# Fitting a nanobody to a helical patch on 6-carboxy-5,6,7,8-tetrahydropterin synthase

The surface this nanobody covers is mostly helical, with a strand and a loop at one edge. It mixes small hydrophobic side chains with polar groups and an acidic glutamate. It belongs to 6-carboxy-5,6,7,8-tetrahydropterin synthase from Rhodospirillales, of which the sequence here may be a single domain.

The target: MSFEITQEFTFDCAHFLTGNGRRDEYSAVHGHSFVCAVTVSGLPVDHADWVVDFAEFKSVLIKIGQQLDHKILNDIPGLETPTMENICVWIASHVSEWLTVGIPADQLVKLISVKLMRKTIGQSCVYRLEK

The starting nanobody, a 121-residue VHH: QVQLQESGGGLEQPGGSLRLSCATSGVDFIIIAMGWYRQAPGKQRELVATFGLFGRIGYADFVEGRFTISRDNAKNTVYLQMNGLRPEDTAVYYCHALVLLLPSKSIDYYWGQGTQVTVSS

Residues are numbered sequentially along each chain, without an antibody numbering scheme. All structures here, and all verdicts on whether binding rises, falls or holds, come from computation rather than measurement.

At the start, the binder's CDR1 loop rests against the target's Ser93, Glu97 and Thr100. CDR2 gathers around Glu97, and CDR3 reaches across target Val89 and Ala92 to Tyr127 and Leu129. Each variant is built from, and compared with, the best design so far, which we call the reference.

## 1. Would Thr50→Ser + Gly52→Ala + Phe54→Leu + Lys105→Ser change how the nanobody binds?

Yes, it is predicted to bind much more weakly, and no reliable pose emerges. In the reference, binder Thr50 and Gly52 only graze the target. Phe54 in CDR2 lies against the target's Ser93, His94 and Glu97, while Lys105 in CDR3 hydrogen-bonds to target Asn86 and rests on Val89.

Leucine lacks the flat ring, and serine has much less reach than lysine. Either could matter, but this variant cannot separate them. The starting design remains the reference.

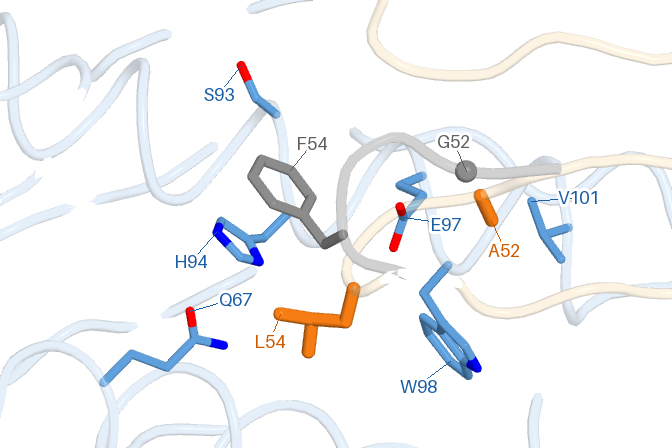
Phe54→Leu and Gly52→Ala laid onto the reference pose near target Ser93, His94, Glu97 and Val101, with old side chains gray, new ones orange and target residues blue. These views use one predicted model apiece and draw its polar contacts as dashes; the text follows the consensus of the predictions, so the two can differ.

## 2. Is Thr50→Ser + Phe51→Leu + Leu100→Trp + Ile107→Met positive, negative or null for affinity?

Strongly negative, by prediction, and the complex cannot be modelled with confidence. Binder Phe51 has no consistent target contact to lose. In CDR3, however, Leu100 sits on the target's Val89, and Ile107 on its Ala92 and Leu129.

Tryptophan is much bulkier than leucine, and methionine is more flexible than isoleucine. A disturbed hydrophobic fit is plausible, though the CDR2 substitutions could also contribute. None is kept.

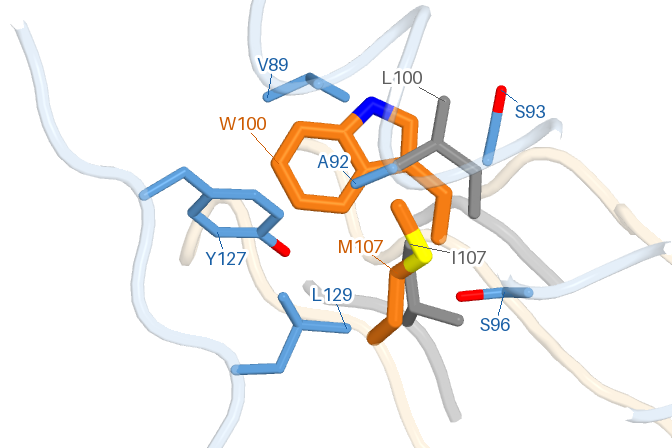
Ile107→Met and Leu100→Trp beside target Val89, Ala92, Tyr127 and Leu129.

## 3. Is binding lost, kept or gained with Ile32→Val + Phe54→Leu + Arg56→Leu + Gly58→Glu?

Predicted binding declines, and the nanobody docks differently. In the reference, binder Ile32, Phe54 and Arg56 all touch the target's Glu97, with Arg56 forming a salt bridge to it.

In the variant, Val32 meets target Tyr26 and Val29, Leu54 lies by Phe16 and Asn74, Leu56 touches Gly21, and Glu58 pairs with Arg23. Trading a positive charge for a negative one in CDR2 may make the acidic site less attractive. The new contacts belong to a less favored pose, and the reference stays.

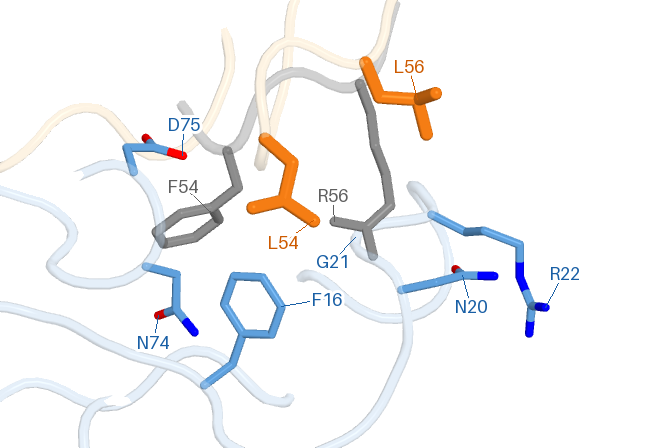
Phe54→Leu and Arg56→Leu, with the old binder laid onto the new pose, near target Phe16, Asn20, Gly21, Asn74 and Asp75.

## 4. Good or bad for binding: Lys105→Leu?

Bad, according to the prediction. Leucine preserves this CDR3 position's contact with target Val89 and its backbone hydrogen bond to Tyr127, but it cannot replace the lysine's hydrogen bond to Asn86.

That missing bond may explain the decline in this setting. A new contact between binder Leu47 and the target's Ala105 does not make up the difference, so lysine stays in the reference.

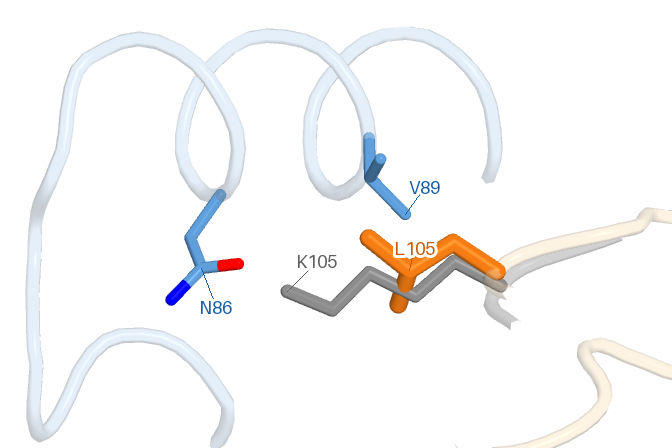
Lys105→Leu beside target Asn86 and Val89.

## 5. Would Phe54→Ala leave the nanobody binding any differently?

Yes, far more weakly in the prediction, with no dependable pose. Alanine removes the ring that covers the target's Ser93, His94 and Glu97. It could in principle still make the backbone hydrogen bond to Glu97, which suggests that the side chain itself helps hold CDR2 in place. Phe54 is retained.

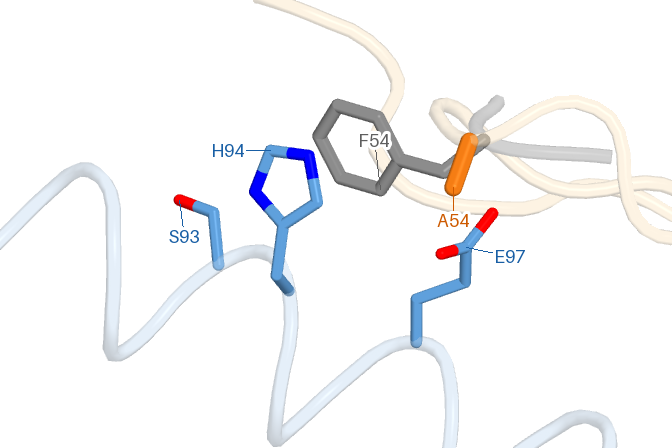
Phe54→Ala beside target Ser93, His94 and Glu97.

## 6. How does Tyr109→Asp rate for affinity: positive, negative or null?

Positive, most likely, as the computed binding improves. Binder Tyr109 in CDR3 hydrogen-bonds to the target's Thr100, whereas the shorter aspartate makes no lasting target contact.

The contacts do not explain the gain. An effect on loop shape or overall charge is possible, and the tyrosine's hydrogen bond appears dispensable. The Asp109 variant becomes the reference.

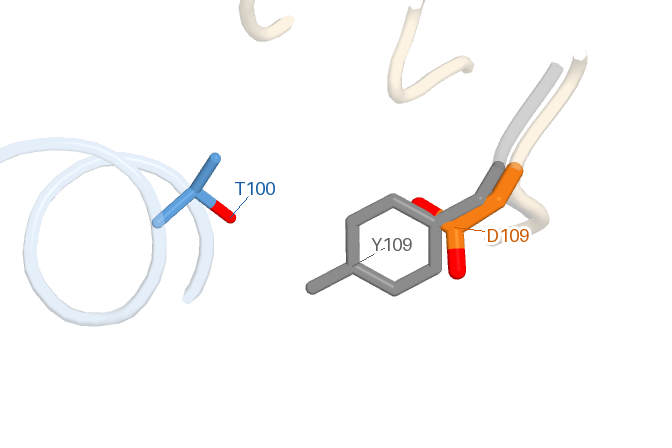
Tyr109→Asp beside target Thr100.

## 7. Does binding fall, hold or rise with Leu100→Phe + Lys105→Phe + Ser106→Pro + Ile107→Thr?

It is predicted to fall steeply, leaving no trustworthy pose. In the reference, binder Leu100 and Lys105 share the target's Val89, Ser106 brushes Tyr127, and Ile107 covers Ala92 and Leu129.

The variant brings rings to Val89 and a polar threonine to a hydrophobic spot. Proline also constrains the backbone right beside the hydrogen bond from binder position 105 to target Tyr127. Any of these could unsettle CDR3, and none is carried forward.

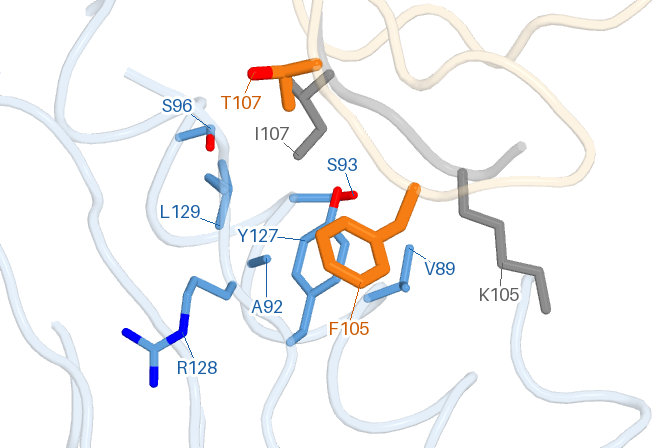
Lys105→Phe and Ile107→Thr laid onto the reference pose near target Val89, Ala92, Tyr127 and Leu129.

## 8. Is Leu53→Lys good or bad for binding?

Very bad, as modelled. Binder Leu53 in CDR2 contributes a backbone hydrogen bond to the target's Glu97. With lysine, that bond disappears and the residue lies against target Val101.

A positive charge near a glutamate might look attractive, but no salt bridge from the lysine appears. The likely cost is a shift of the backbone away from its partner. The reference is unchanged.

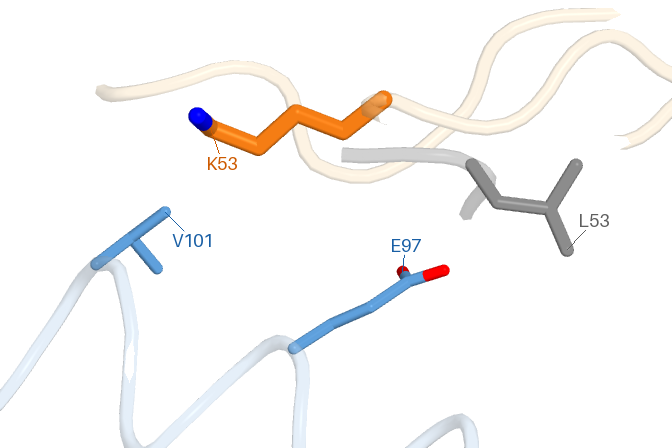
Leu53→Lys beside target Glu97 and Val101.

## 9. Would Asp28→Ser + Met34→Gln + Leu53→Ser + Lys105→Leu make a difference to binding?

Yes, the nanobody is predicted to bind more strongly. Binder positions 28 and 34 in CDR1 have no regular target contact before or after. Ser53 preserves the backbone hydrogen bond to target Glu97, and binder Thr50 now settles against Val101. Leu105 again gives up the bond to target Asn86 while keeping Val89 and Tyr127.

Lys105→Leu was unfavorable alone, so its companions, or the Asp109 now present, may offset or alter its effect. No single substitution can take the credit. All four enter the new reference.

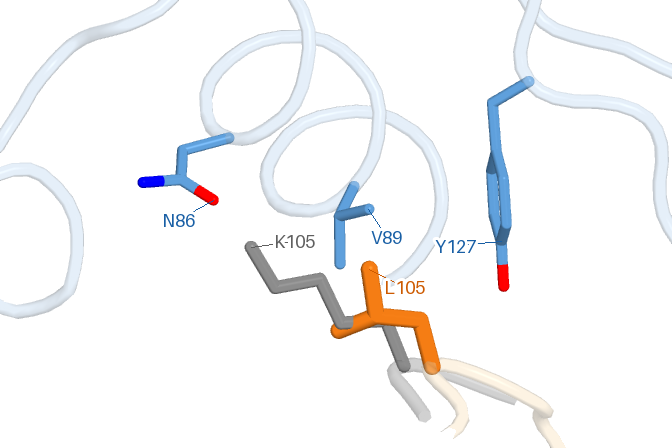
Lys105→Leu beside target Asn86, Val89 and Tyr127.

## 10. Positive, negative or null for affinity: Pro103→Gly?

Null, most likely, with computed binding about level. Neither residue at this CDR3 position makes a persistent target contact. Glycine allows much more backbone freedom than proline, so the modelled interface does not seem to need rigidity here. With no clear gain, the reference keeps Pro103.

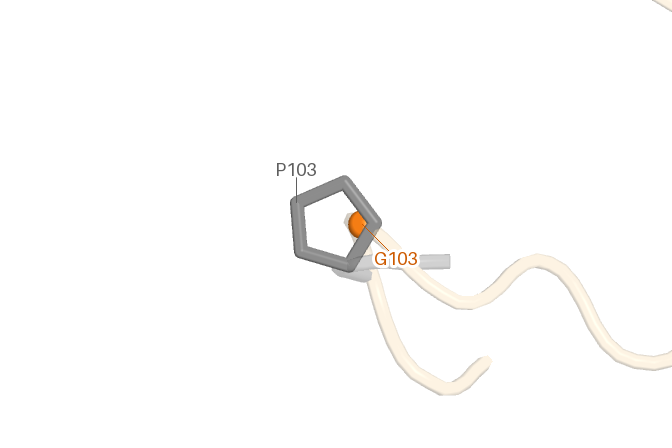
Pro103→Gly, with no target residue close enough to be drawn.

## 11. Is binding lost, kept or gained with Leu101→Gly?

It is kept, in the prediction. Binder Leu101 is next to Leu100, which touches the target's Val89, but has no stable target contact itself, and neither does glycine. That probably explains why a whole hydrophobic side chain can go with so little effect. The reference stays as it is.

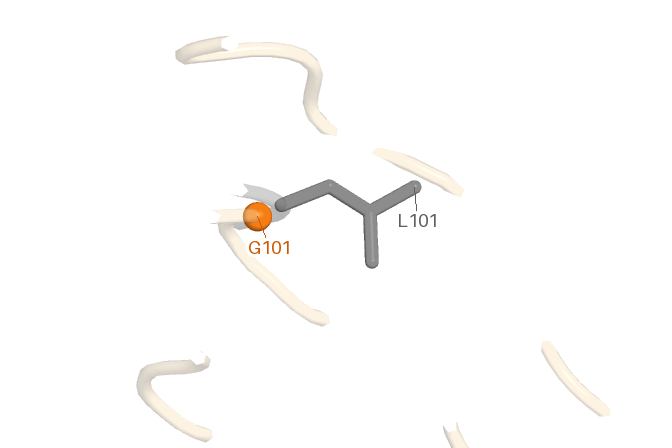
Leu101→Gly, with no target residue near enough to appear.

## 12. Good or bad for binding: Leu98→Thr?

Neither, as far as the prediction shows. Binder Leu98 in CDR3 rests on the target's Ser96, while threonine instead hydrogen-bonds to target Thr100. Both target residues carry hydroxyl groups, so a small polar side chain is a reasonable neighbor, and the new bond may balance the lost packing. Leu98 remains in the reference.

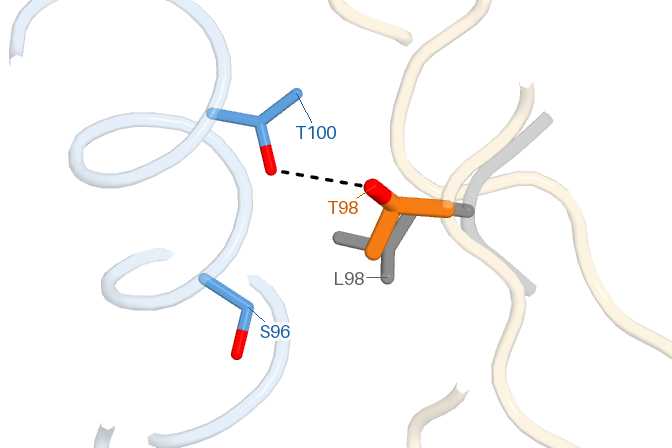
Leu98→Thr beside target Ser96 and Thr100.

## 13. Would Phe54→Ser + Leu100→Phe + Leu105→Phe + Ile107→Tyr alter binding?

Yes, predicted binding is far weaker, and no convincing pose is found. Serine removes the binder's ring from target Ser93, His94 and Glu97. Meanwhile, aromatic groups replace the leucines on target Val89 and the isoleucine on Ala92, Ser96 and Leu129.

Crowding in CDR3 is plausible. But given the result with alanine, losing the ring at position 54 might be enough by itself. The variant is set aside.

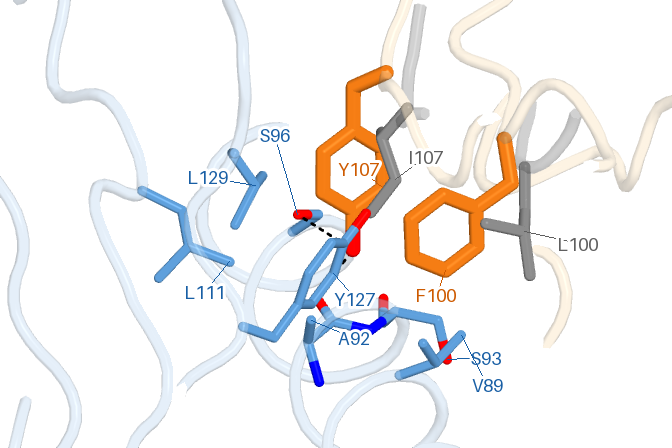
Ile107→Tyr and Leu100→Phe beside target Val89, Ala92, Ser96, Tyr127 and Leu129.

## 14. Is Phe54→Leu positive, negative or null for affinity?

Strongly negative, the prediction says. Leucine still touches the target's His94 and Glu97 and keeps the backbone hydrogen bond to Glu97, but it no longer reaches Ser93.

The effect spreads along CDR2. Binder Gly55 loses its own backbone hydrogen bond to Glu97, and Arg56 stops packing against Glu97 and Trp98. Hydrophobicity alone seems insufficient at position 54, where a flat ring may also position the neighboring residues. The reference keeps phenylalanine.

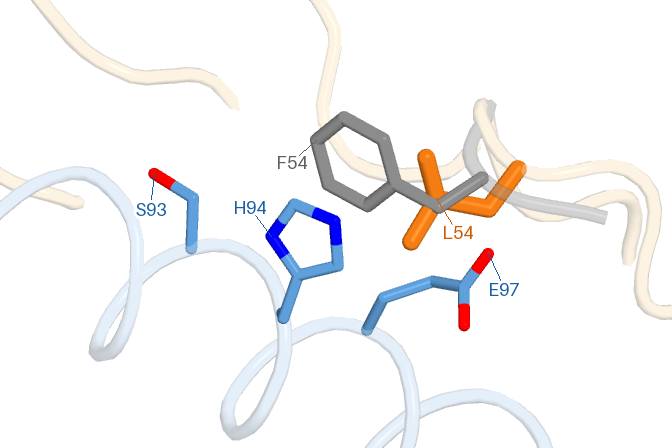
Phe54→Leu beside target Ser93, His94 and Glu97.

## 15. Does binding fall, hold or rise with Phe54→His?

It is predicted to hold. Histidine packs against the target's His94 and Glu97 and preserves the backbone bond to Glu97, as phenylalanine does. It also hydrogen-bonds to Ser93 and His94, and binder Leu105 picks up packing against target Tyr127.

Set beside alanine and leucine, this points to a flat aromatic ring as the useful feature, whether polar or not. The added hydrogen bonds bring no clear advantage, so Phe54 stays.

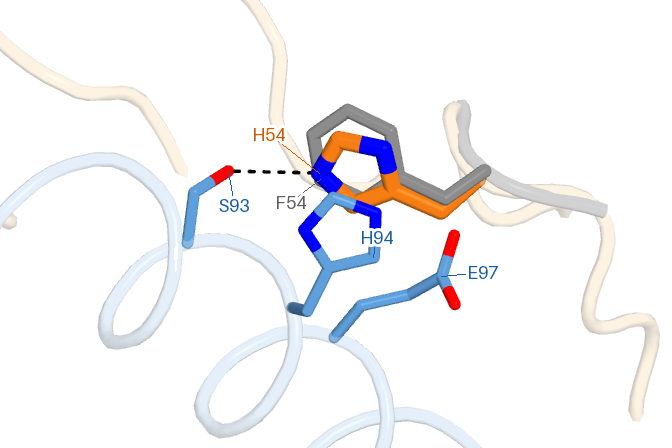
Phe54→His beside target Ser93, His94 and Glu97.

## 16. Is Ile30→Lys + Arg56→Tyr + Gly58→Ala + Leu105→Lys good or bad for binding?

Bad, by prediction. Binder position 30 stays out of regular contact with the target. Tyr56 still touches target Val101 but lacks arginine's salt bridge to Glu97 and its packing on Glu97 and Trp98. Binder Gly55 also loses its backbone bond to Glu97.

In return, Ala58 rests on target Val101 and Lys105 recovers the hydrogen bond to Asn86. The loosened hold on Glu97 probably outweighs these gains, though the variant does not isolate it. The reference stands.

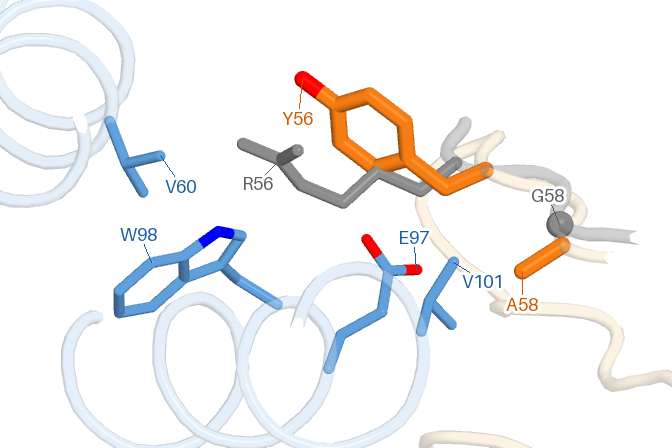
Arg56→Tyr and Gly58→Ala beside target Val60, Glu97, Trp98 and Val101.

## 17. Would Ile32→Val + Gly55→Ser + Arg56→Asn + Ile57→Ala leave binding any different?

Yes, it is expected to be much weaker, and the pose becomes uncertain. In the reference, binder Ile32 spans the target's Ser93, Ser96 and Glu97. Gly55 and Arg56 both bond to Glu97, while Ile57 only skims Val101.

Valine shortens the CDR1 contact, serine may resist a backbone shape that glycine allows, and neutral asparagine cannot form a salt bridge. These changes converge on target Glu97, but their shares in the result are unknown. None is adopted.

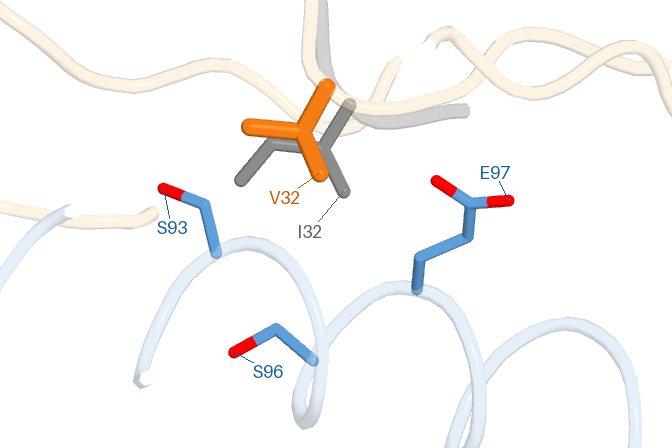
Ile32→Val beside target Ser93, Ser96 and Glu97.

## 18. How does Leu98→Phe rate for affinity: positive, negative or null?

Strongly negative in the prediction, with no credible pose. Binder Leu98 fits against the target's Ser96, and the smaller threonine was tolerated here. Size therefore seems to matter more than polarity, and a rigid ring may not fit between CDR3 and the helix. Leucine is retained.

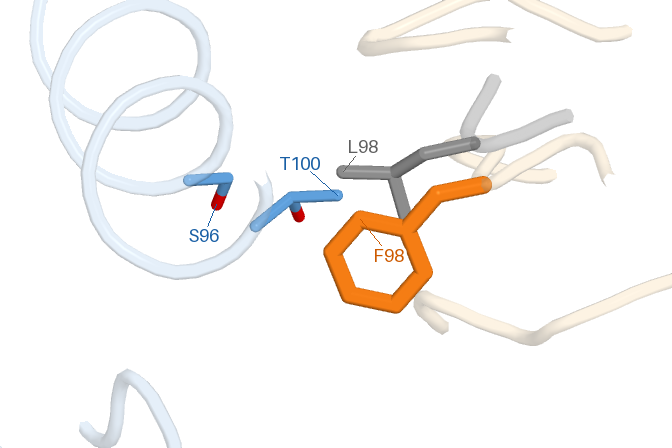
Leu98→Phe beside target Ser96 and Thr100.

## What this target wants from a binder

The best design is variant 9, which carries Asp28→Ser + Met34→Gln + Leu53→Ser + Lys105→Leu + Tyr109→Asp. It is predicted to bind far better than the starting nanobody, with a confidently modelled interface.

Its sequence: QVQLQESGGGLEQPGGSLRLSCATSGVSFIIIAQGWYRQAPGKQRELVATFGSFGRIGYADFVEGRFTISRDNAKNTVYLQMNGLRPEDTAVYYCHALVLLLPSLSIDDYWGQGTQVTVSS

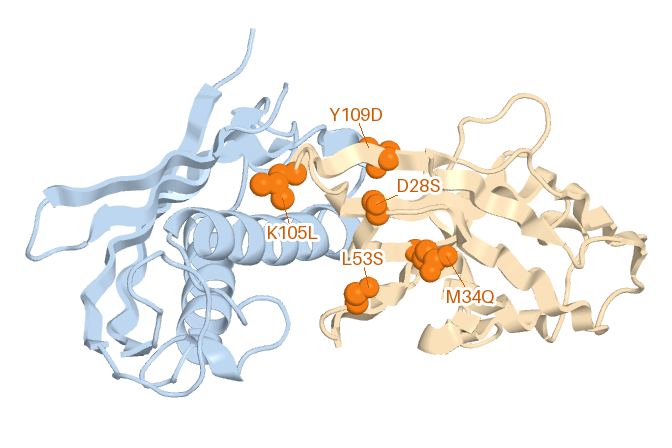
The whole final complex, with the target pale blue, the binder pale orange and the side chains that differ from the start as orange spheres.

Above all, the predictions favor a CDR2 fitted closely around the target's Glu97. The backbones of binder residues 53, 54 and 55 hydrogen-bond to it, and Arg56 adds a salt bridge while lying against target Trp98 and Val101. Position 54 needs a flat ring, phenylalanine or histidine, over target Ser93 and His94. Position 53 accommodates leucine or serine. Every variant replacing Arg56 fares worse, although each has other substitutions too.

Around this center, the predictions favor modest, mostly aliphatic side chains. Binder Ile32 and Ala33 sit on the helix, Leu100 and Leu105 cover target Val89, and Ile107 meets Ala92, Ser96 and Leu129. Position 105 also bonds to target Tyr127 through its backbone, and whether it is better as leucine or lysine may depend on the rest of the design. Position 98 takes leucine or threonine. Aspartate is favored over tyrosine at 109, for reasons the contacts leave open, and positions 101 and 103 each tolerate glycine.

The clearest things to avoid, by these predictions, are alanine or leucine at binder position 54, lysine at 53 and phenylalanine at 98. Aromatic side chains at 100, 105 and 107 also deserve caution, though that evidence comes only from combined substitutions.